# Nanobody design review: translation initiation factor 5A

The target was translation initiation factor 5A from Candidatus Altarchaeales.

Target sequence: MGSEIDYEEARNLKINRYVLIDDEACKVIAIDHSKPGKHGEAKYRVEGIGIFDDRRRSFIVPASHKVEVPIVDKNTAQVLNATKDTLQLMDMKTFEVFEIPKPTDIDVQSNTEVSYISAVGKRKIVPKQ

Starting nanobody (numbered sequentially, not by an antibody scheme): QVQLQESGGGLVQPGGSLRLSCAASGRISSTYAMGWFRQAPGKGREFVASIYWGSDYTDYTDSVKGRFTISRDNAKNTMYLQMNNLKPEDTATYYCARIRPTTLVLTLALADHWGQGTQVTVSS

Predicted starting complex, target first:
Amino acid sequence: MGSEIDYEEARNLKINRYVLIDDEACKVIAIDHSKPGKHGEAKYRVEGIGIFDDRRRSFIVPASHKVEVPIVDKNTAQVLNATKDTLQLMDMKTFEVFEIPKPTDIDVQSNTEVSYISAVGKRKIVPKQ
Amino acid sequence: QVQLQESGGGLVQPGGSLRLSCAASGRISSTYAMGWFRQAPGKGREFVASIYWGSDYTDYTDSVKGRFTISRDNAKNTMYLQMNNLKPEDTATYYCARIRPTTLVLTLALADHWGQGTQVTVSS
């Protein structure tokens, strides 16, 4: 359920892809090379924004360093119920029922379909695309 | 939450050897680094050695180069410090730490979790 992790060398990360930083799924927003060390291997500075908390995070590691890349899934769910603070959703492929906090800016109606992303055991409604 | 526990300290004669271990509870993400620091009585805690958890890149303070070797076993969530040719100046409490590698040089300020420490005493 969006909890799988892949590995990738830091030098192969790209902007708009994903990486774990401080155990949080982040979208990569900047990548810079630092000067090479004695070993001829550059260090990579990677900055990301948390998918679920919008916090900036970064790391600097050798280019060949294996970093963790979360698997980010985009799925469709039906809104079953909406309370003041919570949405109850059902995934349209698996029929798993789950709850997430109600978005503050969006009025979500029961019996409609929404898109959501999941990664590292967390879920969030996203605009349809 | 990660917890770190050092072991392997003790009393040893000059020229002797010790092997320190740092066992971590739970998995350490490959994006972290790990390190050994030491603190002698009346002094500040100082860097000894570090290793990136996702690569073979290591670093050492000058006074231990050629004598100490840091290594890792990710399957056991354990870091090691092999200390050879020990000298009285190596006497200290040794701490392991998890390090968030957010700068080019890994320093004390980047450690976010610490072990309780293990005493190493080098004395005749």

All structures were computed, and the binding outcomes drawn from them are predictions rather than measurements.

## CDR2 and the target surface around K43 and H65

The first mutant, Y52->I, replaced a CDR2 tyrosine that hydrogen-bonded to target K43 and lay against V61, P62 and H65. Predicted binding was weaker, so the starting design remained the incumbent. Of those partners, isoleucine kept only H65, probably because it lacked both the ring's reach and its hydroxyl.

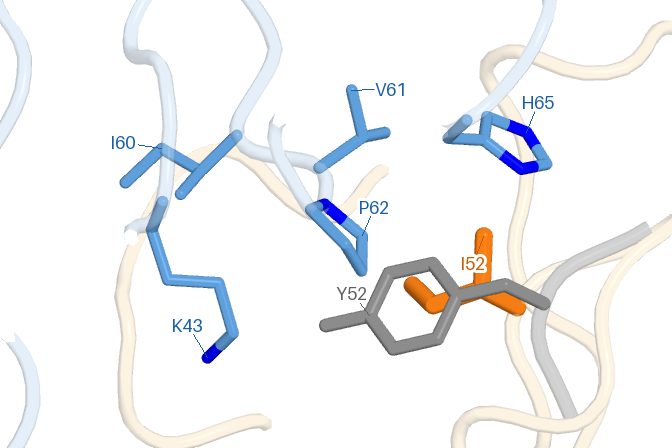
Y52->I beside target K43, I60, V61, P62 and H65, with the old side chain gray, the new one orange and target residues blue. In every panel, a dashed line is a polar contact in that particular model; the text follows the consensus of the predictions, so the two can differ.

G54->K + Y57->W altered two CDR2 residues: a glycine whose backbone bonded to that of target K66, and a tyrosine resting on target K43 and P62. The modelled interaction got stronger, and this mutant became the incumbent. K54 kept the backbone bond and added packing against target H65 and K66, while W57 extended to target H39 and E41. Both larger side chains plausibly buried more surface, though this mutant could not divide the credit.

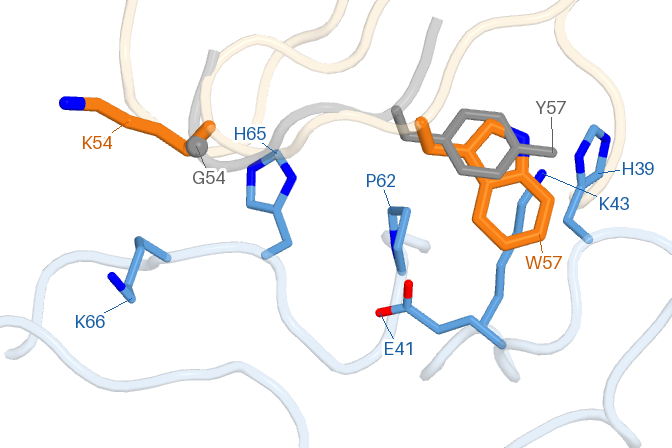
G54->K + Y57->W with target H39, E41, K43, P62, H65 and K66.

W57->Y + L110->D removed that tryptophan from its patch and put a charge in place of a CDR3 leucine with no stable target contact. Predicted binding was far weaker. The nanobody could not be placed reliably, so no contacts explained the loss. Since the starting design had accommodated Y57, suspicion fell on D110, which may have disturbed the fold of CDR3, but it was not tested alone.

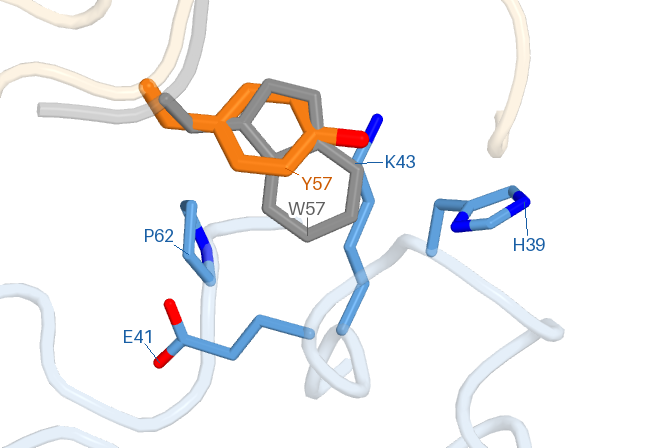
W57->Y with target H39, E41, K43 and P62.

## CDR1 near target D22, and CDR2 near target P62

Y32->S shortened a CDR1 residue that both touched and hydrogen-bonded to target D22. The modelled interaction strengthened, and the change was carried forward. Serine only grazed target H65, but binder T31 gained a hydrogen bond to the backbone of target D22, and binder S55 settled against target P62. Binder K65 also no longer sat near the like charge of target K38. Removing the ring may have let the neighboring residues seat better.

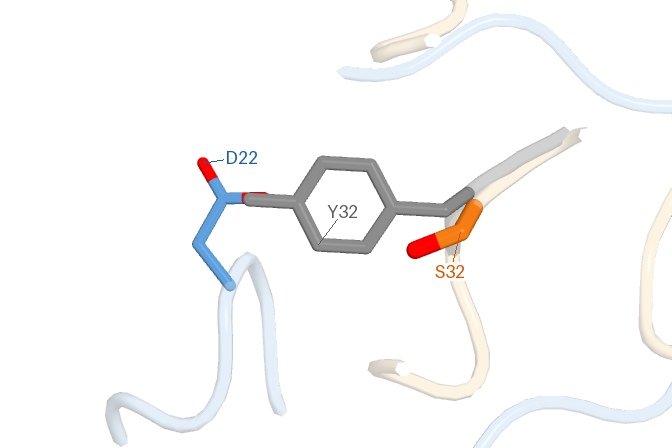
Y32->S beside target D22.

Next, W57->S took away the CDR2 ring that spanned target H39, E41, K43 and P62. Predicted binding weakened. Serine reached only P62, and binder Y52 and L104 both lost their hydrogen bonds to target K43. The tryptophan therefore seemed both to cover surface and to hold that flexible lysine in place.

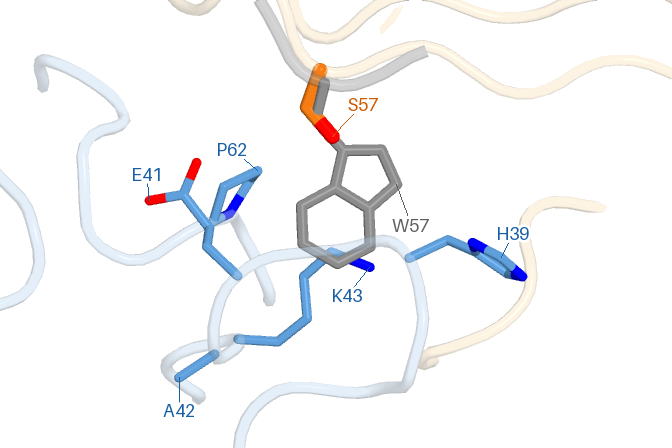
W57->S with target H39, E41, A42, K43 and P62.

## CDR1 around target D23 and E68, and the edge of CDR2

In S30->P + T58->R, the CDR1 serine had hydrogen-bonded to the side chain and backbone of target E68, while the CDR2 threonine had no lasting partner. Predicted binding was about the same, and the incumbent stayed. Proline lost the E68 bonds but still lay against that residue and kept a backbone bond to target H65. R58 merely brushed target H39. New hydrogen bonds from binder S29 and S55 to target D23 and H65, respectively, may have offset the loss.

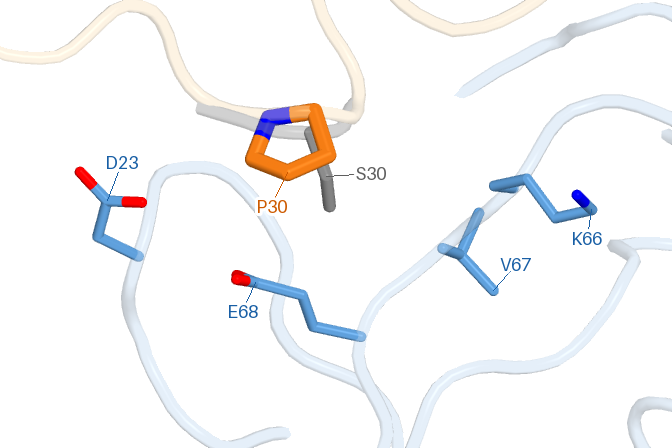
S30->P with target D23, K66, V67 and E68.

R27->N + S29->Y replaced a CDR1 arginine that formed salt bridges with target D23 and E68, along with a serine touching target D22. The modelled interaction became much weaker. N27 managed a hydrogen bond to D23, and Y29 leaned on D22 and D23, but the salt bridges were gone. Losing a positive charge beside this acidic patch was the likely cause, although the tyrosine's bulk could have contributed.

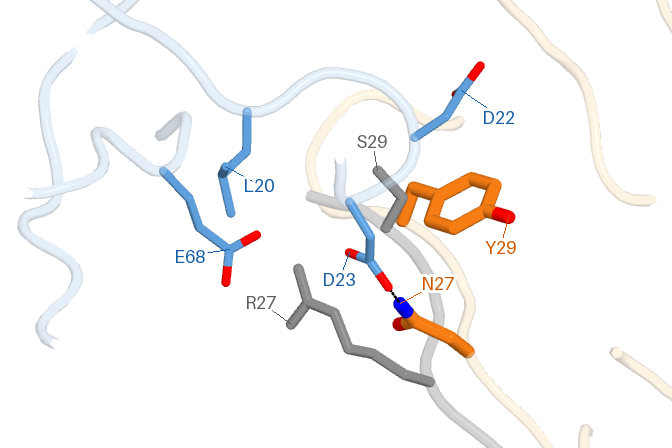
R27->N + S29->Y with target L20, D22, D23 and E68.

T58->A trimmed the CDR2 threonine that made no consistent contact with the target. It left predicted binding essentially unchanged and was not kept. Alanine found no partner either, as expected for a position outside the interface.

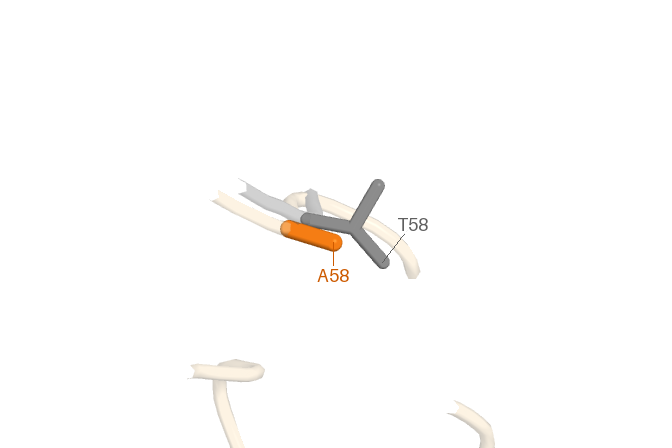
T58->A, with no target residue near enough to draw.

S30->Y put a ring where the CDR1 serine had bonded to target E68 and, through its backbone, to H65. Predicted binding was stronger, making this the new incumbent. Tyrosine gave up the E68 hydrogen bonds, kept the backbone bond and spread across target Y7, K66, V67 and E68. Binder S29 and S55 gained the same bonds seen with P30, which had brought no net benefit there, so broader packing was the likelier explanation.

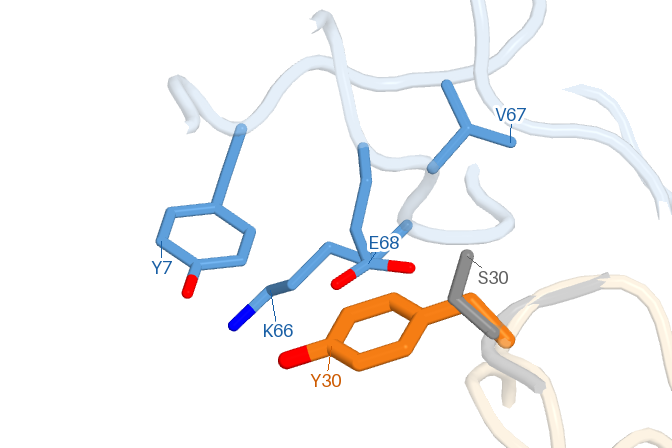
S30->Y with target Y7, K66, V67 and E68.

## Positive side chains in CDR2 and CDR1

K54->S shortened the CDR2 lysine that lay along target H65 and K66 and shared a backbone bond with K66. The modelled interaction got weaker. Serine preserved those contacts and even added a hydrogen bond to the K66 backbone, but binder S29 and S55 lost their bonds to the target. The local contacts did not explain the result; lysine's length or charge may have mattered.

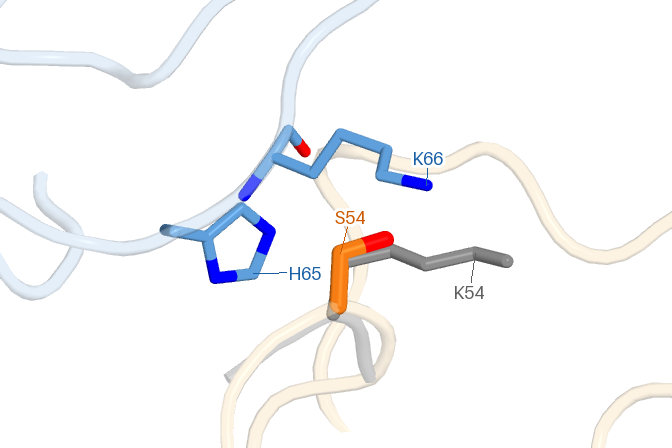
K54->S beside target H65 and K66.

With R27->I, the arginine bridging target D23 and E68 was changed on its own. Predicted binding was much weaker. Isoleucine scarcely reached D23, and hydrogen bonds from binder S29, T31 and K54 disappeared. Together with the N27 mutant, this suggested that charge pairing anchored CDR1 in a way neither neutral side chain could.

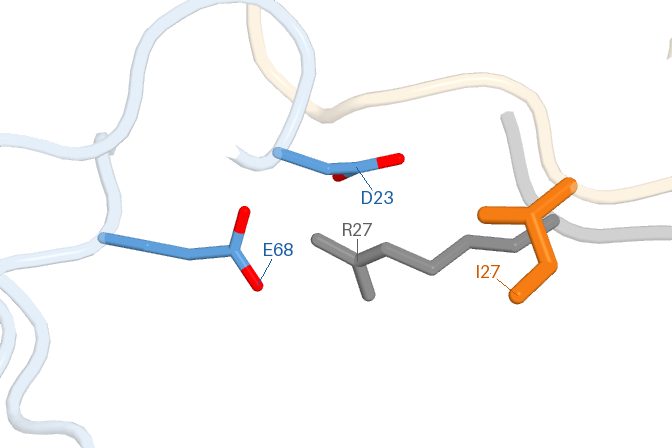
R27->I beside target D23 and E68.

## CDR2 and CDR3 against target K43 and I60 to K66

S55->D + L104->A changed a CDR2 serine that touched target P62 and bonded to H65, plus a CDR3 leucine that held target K43 through packing and a backbone bond. The modelled interaction weakened sharply. D55 kept H65 but lost P62, A104 kept only the backbone bond, and binder Y52 lost its bond to K43. Reduced packing around the lysine or the cost of partly burying an aspartate could have been responsible.

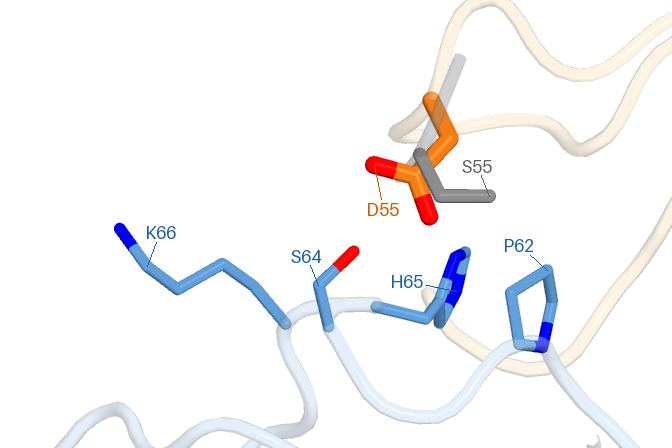
S55->D with target P62, S64, H65 and K66.

Y52->H exchanged the tyrosine, which bonded to target K43 and rested against K43, V61, P62 and H65, for a smaller ring. Predicted binding was far weaker. Histidine retained V61, P62 and H65 and bonded to the backbone of target I60, but this apparently could not make up for losing K43.

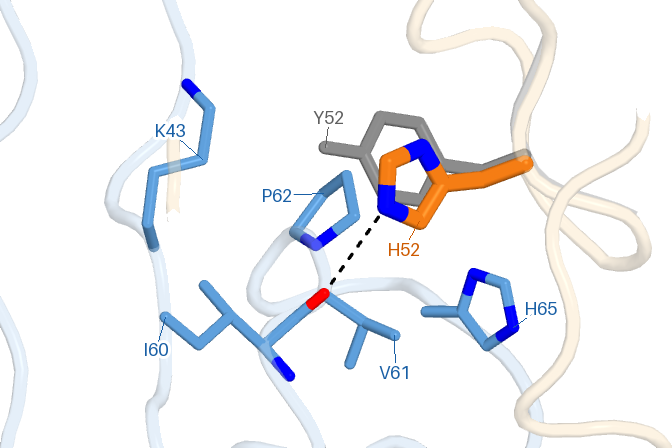
Y52->H with target K43, I60, V61, P62 and H65.

Y52->L offered the same tyrosine's partners a purely hydrophobic side chain. Here too the modelled interaction was much weaker than the incumbent's. Leucine covered target V61, P62 and H65 but missed K43. Every replacement at this position had lost the K43 bond, pointing to a need for tyrosine's reach and hydroxyl.

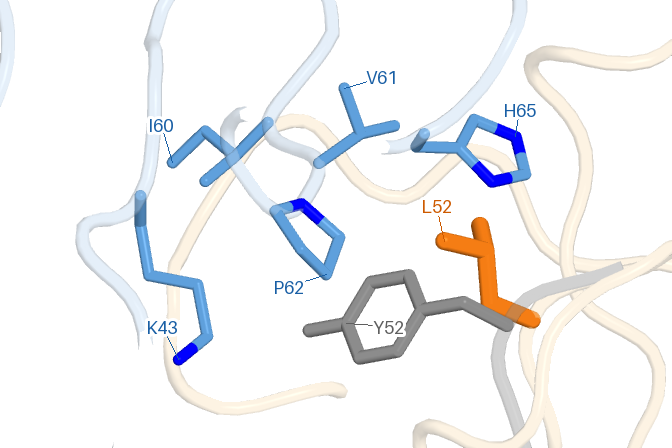
Y52->L with target K43, I60, V61, P62 and H65.

K54->N substituted a neutral amide for the lysine alongside target H65 and K66. Weaker predicted binding followed. Like serine, asparagine kept the local contacts and added a bond to the K66 backbone, while binder R27, S29 and Y30 lost some of their contacts. Lysine may thus have supported a pose that suited CDR1.

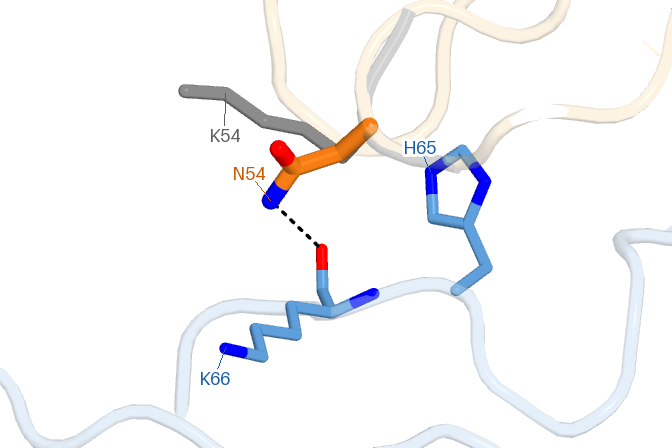
K54->N beside target H65 and K66.

## CDR1 against target F59

T31->V replaced the hydroxyl of a CDR1 threonine that bonded to the backbone of target D22 and sat against target F59. The modelled interaction held about level, and the incumbent was retained. Valine lost the bond but kept F59, while binder R98 gained a salt bridge to D22. Its similar shape and that new pairing may have compensated.

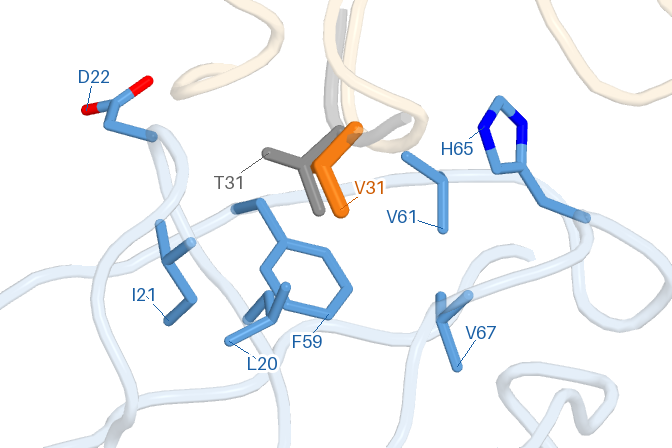
T31->V with target L20, I21, D22, F59, V61, H65 and V67.

## The whole interface

The best design carried S30->Y + Y32->S + G54->K + Y57->W. Its predicted binding was far stronger than the starting nanobody's, and its interface was modelled with confidence.

Final sequence: QVQLQESGGGLVQPGGSLRLSCAASGRISYTSAMGWFRQAPGKGREFVASIYWKSDWTDYTDSVKGRFTISRDNAKNTMYLQMNNLKPEDTATYYCARIRPTTLVLTLALADHWGQGTQVTVSS

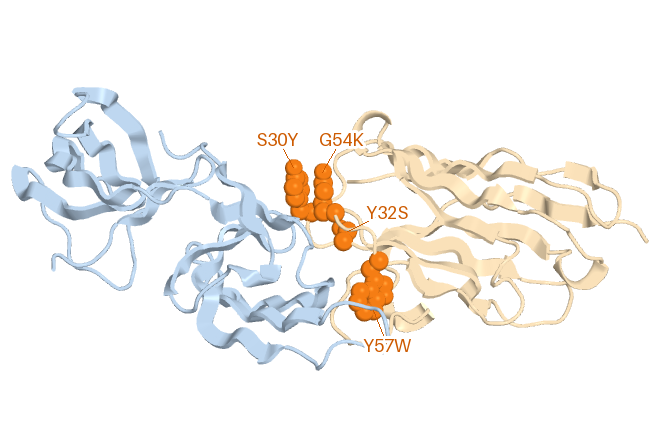
The final complex, with the target pale blue, the binder pale orange and side chains that differ from the start as orange spheres.

In CDR1, the predictions favored arginine at 27 against target D23 and E68, a broad aromatic at 30 and a small residue at 32. Position 31 accepted threonine or valine against target F59. In CDR2, they favored tyrosine at 52 and tryptophan at 57 around target K43 and P62, with lysine at 54 along target H65 and K66, while position 58 appeared tolerant. CDR3 contributed an R100 salt bridge to target D22 and a P101 backbone bond to target I60, neither position having been varied, and L104 packed against target K43.

The predictions argued against neutral residues at 27, replacing Y52, and shortening 54 or 57, even where a new hydrogen bond appeared. L110->D, S55->D, L104->A and S29->Y also warranted caution, though each was seen only alongside another change.